The target was a bacterial DM2 domain-containing protein.

Target sequence: MAETKKKTDGLNRPVQPSPELGAVVGTKPLTRAEVVSAMWAYIKKNSLQDPANKRDILADAKLAKVFGKDKVTMFEMNKLISPHLKPVG

Starting antibody Fv, with VH and VL each numbered sequentially: VH: QVQLVQSGAEVKKPGASVKVSCKASGYTFSIFYINWVRQAPGQGLEWMGWINPIAGATDYAQKVQGRVTMTADTSTSTAYMDLRSLRSDDTAVYYCARLTKDQGVKELDVWGQGTTVTVSS VL: DIVMTQTPLSLSVTPGQPASISCKSSQSLVDSDGDTYLYWYLQKPGQPPQLLIYEVSNRASGVPDRFSGSGSGTDFTLKISRVEAEDVGIYYCMQGLDERLTFGQGTKVEIK

Here is the predicted structure of the unmutated complex.
């Protein structure tokens, strides 16, 4: 089968969250997979999915600083967090 | 290694339902979409829908809308496709496939082995 | 839904000779970020499909360099520089621009 040598190898390298993203996922380095998991843990804990459409995330004050807007699709969210992550080392 | 292992073949009568399982291993199941694709005998690939396990969100192809439910159990890393009100033209091999990379990137890089569902009277 | 059209639908090739498969989409597959979401899959006899080429021209891991992808916008091509017996199967293009994925009809490649 297709292997993970494309961009998925980067999912396990540590990244440093920006201060804005760090308010949601923590300020210490973590992998991109852990960032995604932490984002969803935060979204679920705070009931931030639109109940009429689970594809949509309704940003609270912390997420709005990351997204730059009040409502994003879960697809947009992935693109919007990338500038908030810097490779470590 | 990343794997998707599906449940075994099914033979059903018209009007019945089938639930196919897809067990994932070797990666963080909850954060990757699982897509379901079917292939009728001698025919091409037909996308049926996807589920994002952690978000709990789905989308279904129009042809099966109203008859299909896709679910995921993150505690067992297993996705399910439940197709109801079966017709003879639902006879196909059903594949699950992982959508790789971060959310929003749409490459189906790992496929299950397929589950043959035969609908006959 | 985005329609994907492959030509030819069947291709019979002498071993060692090149093969070329065309895929045309009903709309541009370029996203606002400049990425082009066109993929090629190979389904060998009796096997599930496997990813061959991602994002137009990038070979998936383990795919021999005799496979190359090219194209832009709505017109895409998969080339096999020297067809080998293990290349027999059905080739599909797929678009991933829309969350509702769609496949071409498939091109059956066989050895004559």
């Amino acid at each position: 089968m297709a292997e993970t040598k494309k961009k998925t190898d980067g999912l396990n390298r540590p990244v440093q969250p920006s201060p804005e993203l760090g308010a949601v996922v923590g300020t210490k380095p973590l992998t991109r997979a852990e960032v995604v998991s932490a984002m969803w843990a935060y979204i679920k804990k705070n009931s931030l999915q639109d109940p009429a459409n689970k594809r949509d995330i309704l940003a609270d004050a912390k997420l709005a600083k990351v997204f730059g807007k009040d409502k994003v699709t879960m697809f947009e969210m992935n693109k919007l967090i990338s500038p908030h992550l810097k490779p470590v080392g | 290694q990343v794997q998707l292992v599906q449940s075994g073949a099914e033979v059903k009568k018209p009007g019945a339902s089938v639930k196919v399982s897809c067990k994932a291993s070797g990666y963080t199941f909850s954060i990757f979409y699982i897509n379901w694709v079917r292939q009728a005998p001698g025919q091409g690939l037909e996308w049926m829908g996807w589920i994002n396990p952690i978000a709990g969100a789905t989308d279904y192809a129009q042809k099966v809308q109203g008859r299909v439910t896709m679910t995921a159990d993150t505690s067992t890393s297993t996705a399910y496709m439940d197709l109801r009100s079966l017709r003879s033209d639902d006879t196909a091999v059903y594949y699950c496939a992982r959508l790789t990379k971060d959310q929003g990137v749409k490459e189906l890089d790992v496929w299950g082995q397929g589950t043959t569902v035969t609908v006959s009277s | 839904d985005i329609v994907m059209t492959q030509t030819p639908l069947s291709l019979s090739v002498t071993p060692g000779q090149p093969a070329s498969i065309s895929c045309k989409s009903s709309q541009s597959l370029v996203d606002s970020d400049g990425d082009t979401y066109l993929y090629w899959y190979l389904q060998k006899p009796g096997q599930p499909p496997q990813l061959l080429i991602y994002e137009v021209s990038n070979r998936a891991s383990g795919v021999p360099d005799r496979f190359s992808g090219s194209g832009s916008g709505t017109d895409f091509t998969l080339k096999i520089s020297r067809v080998e017996a293990e290349d027999v199967g059905i080739y599909y293009c797929m678009q991933g621009l829309d969350e509702r994925l769609t496949f071409g009809q498939g091109t059956k490649v066989e050895i004559k």

All structures and changes in binding described here were predicted by computation, not measured.

The first candidate combined VH Trp50 to Arg with VL Ser61 to Ile, and was predicted to bind far worse than the starting design, which served as the template. In CDR-H2, Trp50 had rested against target Arg55, Met74 and Phe75, whereas VL Ser61 had no steady contact. The candidate could not be placed reliably on the target. Trading an aromatic ring for a positive charge beside target Arg55 was the likelier cause, though the edits were not separated.

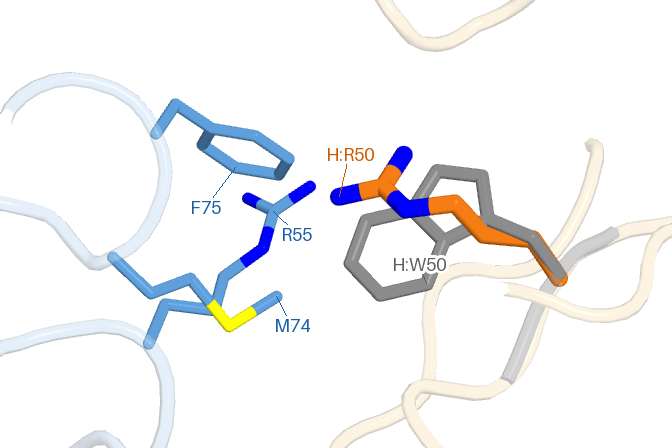
VH Trp50 to Arg, overlaid on the template's pose, with the old side chain gray, the new one orange and target Arg55, Met74 and Phe75 blue. Here and below, any dashes link polar atoms that lie close in one sampled model; the text counts only contacts that most of the models share.

VH Thr100 to Tyr with VH Gln103 to Gly, both in CDR-H3, left the modelled binder about as sticky as the template. Unlike the threonine, Tyr100 lay against target Lys7, Thr8 and Leu11 and hydrogen-bonded to the Lys7 backbone, while VH position 103 remained peripheral. Salt bridges also joined VH Asp102 to target Arg32 and VL Glu55 to target Lys7. Why these additions brought no gain was unclear.

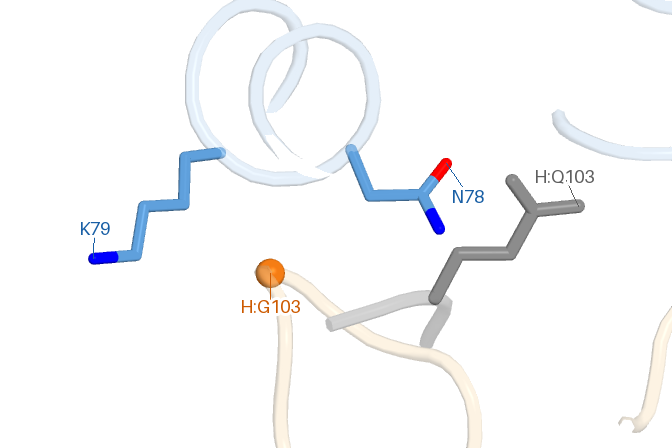
VH Gln103 to Gly near target Asn78 and Lys79, with the template overlaid on the new pose.

With VH Ala57 to Ser, the binder was predicted to underperform the template by a wide margin. This CDR-H2 alanine had nestled against target Lys54, Arg55 and Met74, and serine yielded no dependable pose. The site may have had little room for a hydroxyl, or no partner to satisfy it.

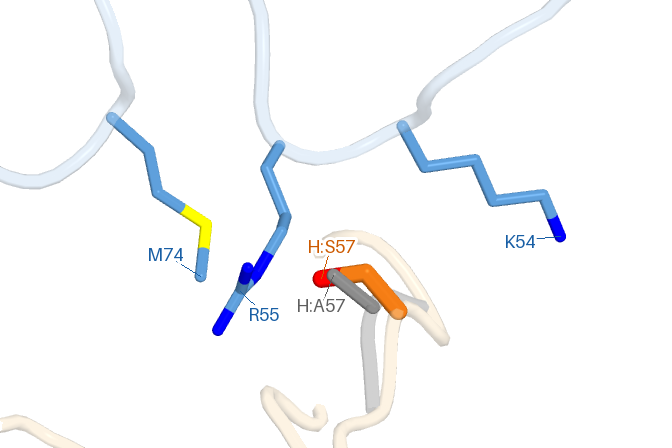
VH Ala57 to Ser, overlaid on the template's pose, beside target Lys54, Arg55 and Met74.

Introducing VH Asp59 to Glu in CDR-H2 kept the predicted affinity about level. Both acids lay against target Arg55 and formed a salt bridge with it, although the pose shifted and VH Trp50 lost contact with that arginine. Keeping the charge apparently made the extra length tolerable.

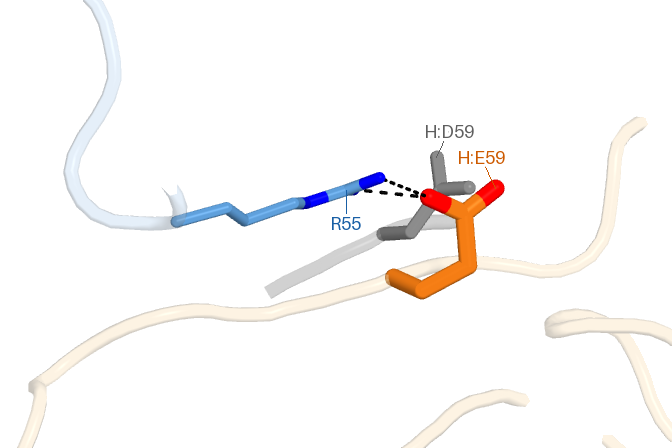
VH Asp59 to Glu beside target Arg55.

The VH Ala57 to Pro candidate was a far worse predicted binder than the template. No trustworthy arrangement replaced the alanine's contacts with target Lys54, Arg55 and Met74. Proline adds bulk and constrains the backbone, so together with serine it suggested a closely fitted site suited to a methyl group.

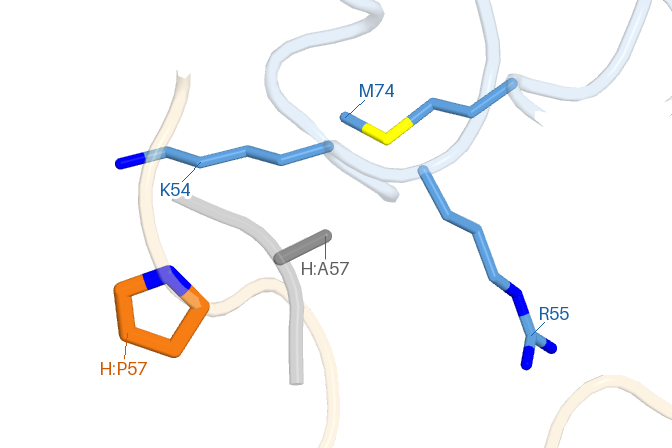
VH Ala57 to Pro beside target Lys54, Arg55 and Met74.

VL Tyr37 to Gln with VL Glu99 to Leu made the modelled binder much less sticky. Tyr37 in CDR-L1 had grazed target Lys79, and Glu99 in CDR-L3 had leaned on target Phe75. Leucine might seem a natural partner for phenylalanine, but the complex became too uncertain to interpret, and either edit could have been responsible.

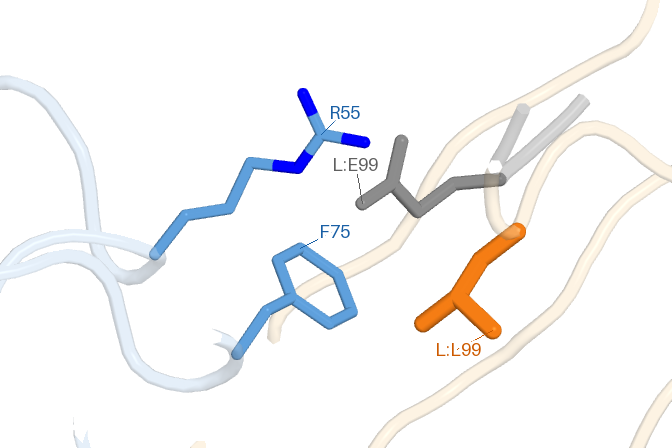
VL Glu99 to Leu, overlaid on the template's pose, near target Arg55 and Phe75.

Carrying VH Thr100 to Arg and VH Gln103 to Gly, the binder was predicted to perform like the template. In a shifted pose, Arg100 only brushed target Asp9, Gly10 and Leu11, and VH position 103 exchanged a faint contact with target Asn78 for one with Lys7. Neither position gained a firm hold, which fitted the outcome.

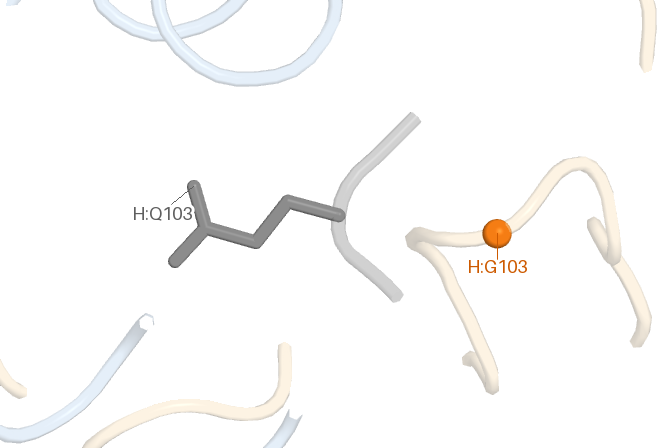
VH Gln103 to Gly, with the template overlaid on the new pose and no target residue close enough to draw.

Introducing VH Ile54 to Gly and VH Ala55 to Gly sharply lowered the computed affinity. Both CDR-H2 residues had pressed against target Trp40 and made backbone hydrogen bonds to target Lys44, with Ala55 also bonding to target Gln49. The glycines gave no reliable pose, plausibly because they removed nonpolar surface and loosened the loop.

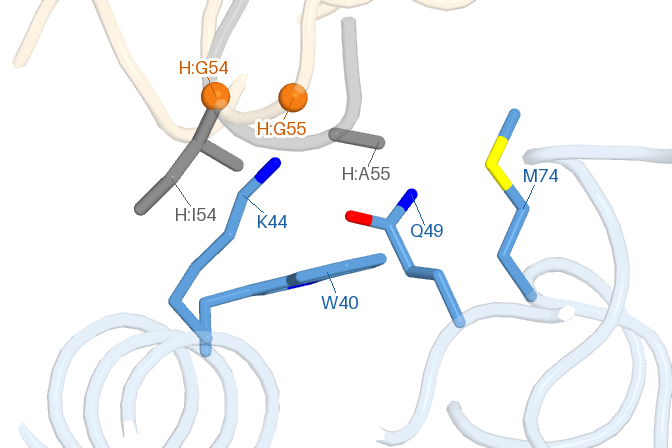
VH Ile54 to Gly and Ala55 to Gly, overlaid on the template's pose, near target Trp40, Lys44, Gln49 and Met74.

The VL Ser61 to His candidate was predicted to be about as good a binder as the template. The CDR-L2 serine had no lasting contact, and histidine only just reached target Glu3, suggesting a position too peripheral to matter much.

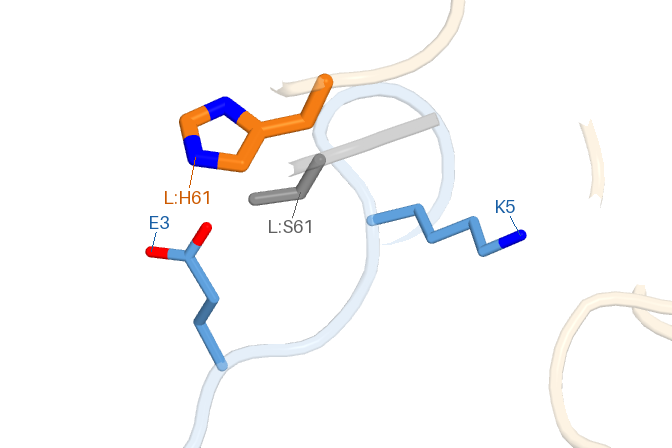
VL Ser61 to His near target Glu3 and Lys5.

VH Gly56 to Glu made the modelled binder stickier, and this candidate replaced the starting design as the template. Where the CDR-H2 glycine had skimmed target Lys54, glutamate formed salt bridges with both Lys44 and Lys54, the probable source of the gain. Elsewhere, VH Ala55 met target Met74 and VH Asp102 paired with target Arg32, while VH Ala57 lost contact with target Arg55 and VL Asp33 lost its bridge to target Lys79.

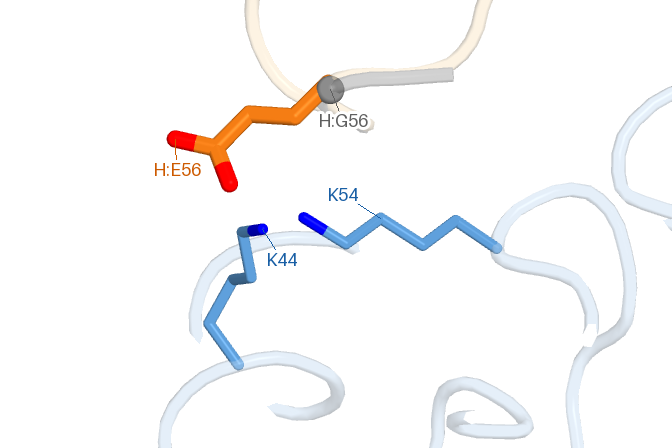
VH Gly56 to Glu beside target Lys44 and Lys54.

With VH Ala55 to Val, predicted binding fell far below that of the new template. The alanine had fitted against target Trp40 and Met74, its backbone hydrogen-bonded to target Gln49. Valine left the pose unresolved, perhaps because its branched side chain crowded the site or strained the loop.

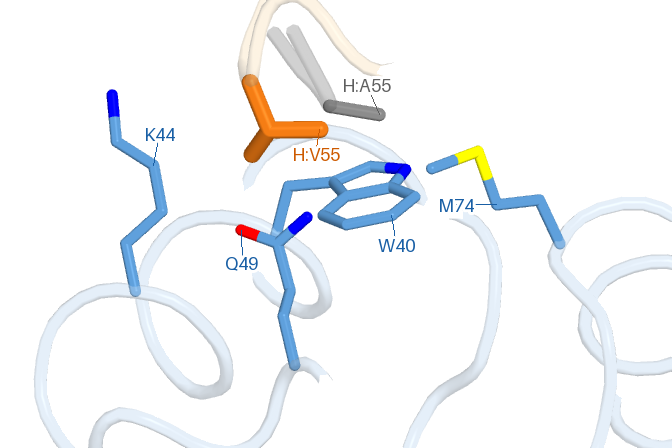
VH Ala55 to Val among target Trp40, Lys44, Gln49 and Met74.

Introducing VH Tyr33 to Thr and VH Thr100 to Tyr greatly raised the predicted affinity, and both edits entered the template. In CDR-H1, Tyr33 had lain on target Met74 and Phe75, which threonine scarcely reached, while VH Tyr100 gained contact with target Leu11. The pose shifted, and VH Lys101 hydrogen-bonded to the backbone of target Phe75. VH Ala57 regained target Arg55 and VL Asp33 settled against target Lys79, though VH Ala55 left target Met74. Tyr100 had brought no gain when paired with VH Gly103, so removing one ring may have let the other sit better, but neither edit was tested alone.

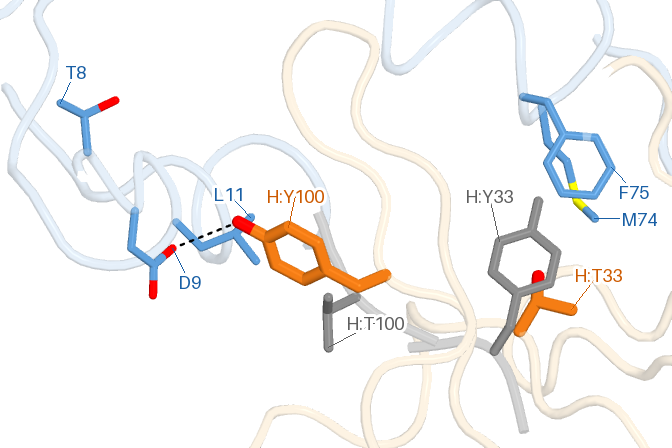
VH Tyr33 to Thr and Thr100 to Tyr with target Thr8, Asp9, Leu11, Met74 and Phe75.

The VH Lys101 to Asp candidate was a better predicted binder and became the template. This CDR-H3 position gave up its contacts with target Phe75 to lie against target Asn78 and hydrogen-bond to it, and VH Asp59 gained packing against target Arg55. A short acid probably suited the target helix bearing Asn78 and Lys79 better than a long, positive side chain did.

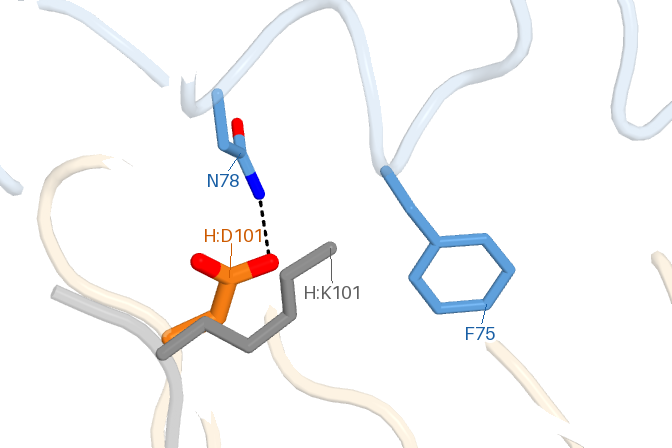
VH Lys101 to Asp beside target Phe75 and Asn78.

VH Gln103 to Glu left the modelled binder about as sticky as before and was not kept. Glutamine had by now settled against target Thr8, Arg32 and Ser82, of which glutamate retained only Ser82. VH Tyr100 gained a hydrogen bond to the backbone of target Thr8, while VH Val105 lost target Lys5. These changes may have cancelled out, and the new acid formed no salt bridge.

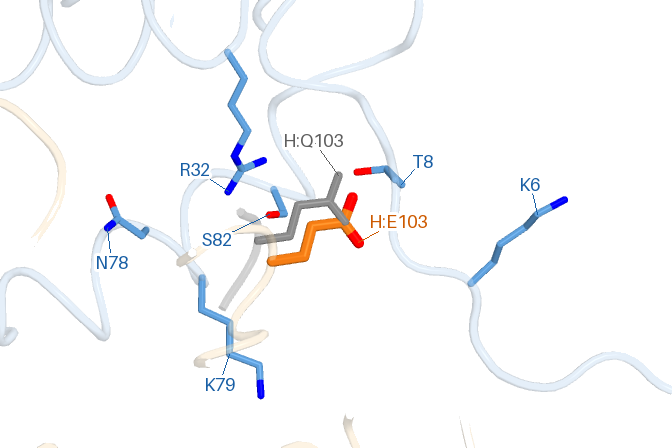
VH Gln103 to Glu among target residues including Thr8, Arg32 and Ser82.

With VH Gln103 to Gly and VH Gly104 to Ser, the binder was predicted to perform like the template, which stayed unchanged. Gly103 made only glancing contacts, and Ser104 lacked the former backbone hydrogen bond to target Lys5. VH Asp102 held target Arg32 through a backbone hydrogen bond instead of a salt bridge, while VH Asp59 and Val105 lost packing against target Arg55 and Lys5, respectively. The contacts did not explain why these losses cost so little.

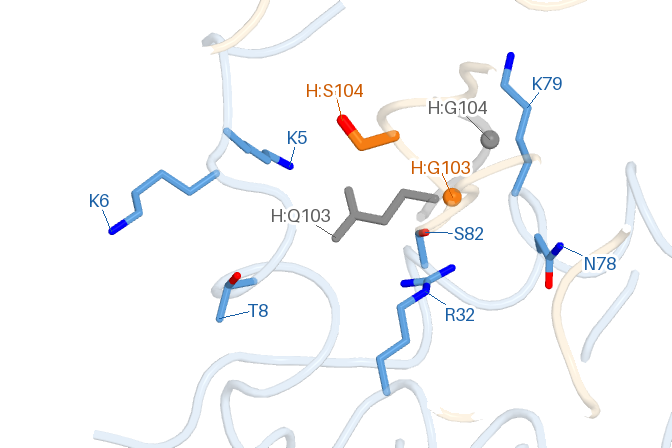
VH Gln103 to Gly and Gly104 to Ser among target residues including Lys5, Thr8, Arg32 and Ser82.

The best design overall carried VH Tyr33 to Thr, Gly56 to Glu, Thr100 to Tyr and Lys101 to Asp. It was predicted to bind far better than the start, with a confidently modelled interface.

Final sequence: VH: QVQLVQSGAEVKKPGASVKVSCKASGYTFSIFTINWVRQAPGQGLEWMGWINPIAEATDYAQKVQGRVTMTADTSTSTAYMDLRSLRSDDTAVYYCARLYDDQGVKELDVWGQGTTVTVSS VL: DIVMTQTPLSLSVTPGQPASISCKSSQSLVDSDGDTYLYWYLQKPGQPPQLLIYEVSNRASGVPDRFSGSGSGTDFTLKISRVEAEDVGIYYCMQGLDERLTFGQGTKVEIK

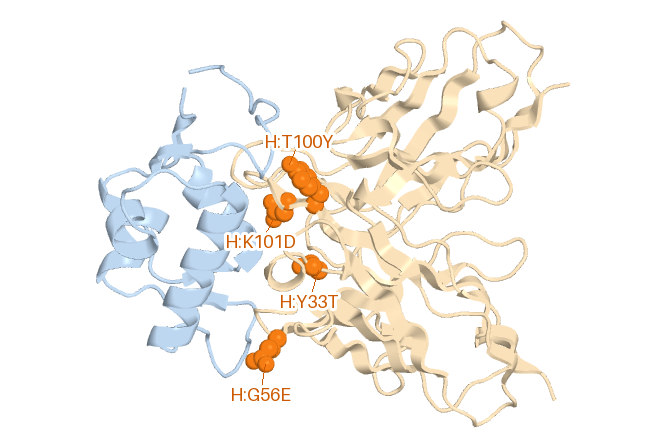
The final complex, with the target pale blue, the binder pale orange and the side chains that differ from the start as orange spheres.

The predictions favored a closely fitted nonpolar core in CDR-H2: aromatic VH Trp50 against target Arg55, Met74 and Phe75, VH Ile54 and Ala55 against target Trp40, and small VH Ala57 beside target Lys54 and Arg55. VH Ile31 extended this surface onto target Ala33 and Val36, and VH Phe32 and Tyr100 covered target Leu11, with Tyr100 favored in combination with VH Thr33.

Around that core, they favored acids with specific partners. VH Glu56 met target Lys44 and Lys54, either acid at VH 59 met target Arg55, and VH Asp101 and Asp102 met target Asn78 and Arg32, respectively. VL Asp31, Asp33 and Asp35 gathered around target Lys79, while VL Asp35 and Glu55 paired with target Lys5.

The edits tried at VH 103 and 104 and VL 61 offered no predicted benefit. The predictions argued against enlarging VH Ala55 or Ala57 and, on the evidence of paired edits only, against arginine at VH 50, glycines at VH 54 and 55, and glutamine at VL 37 with leucine at VL 99.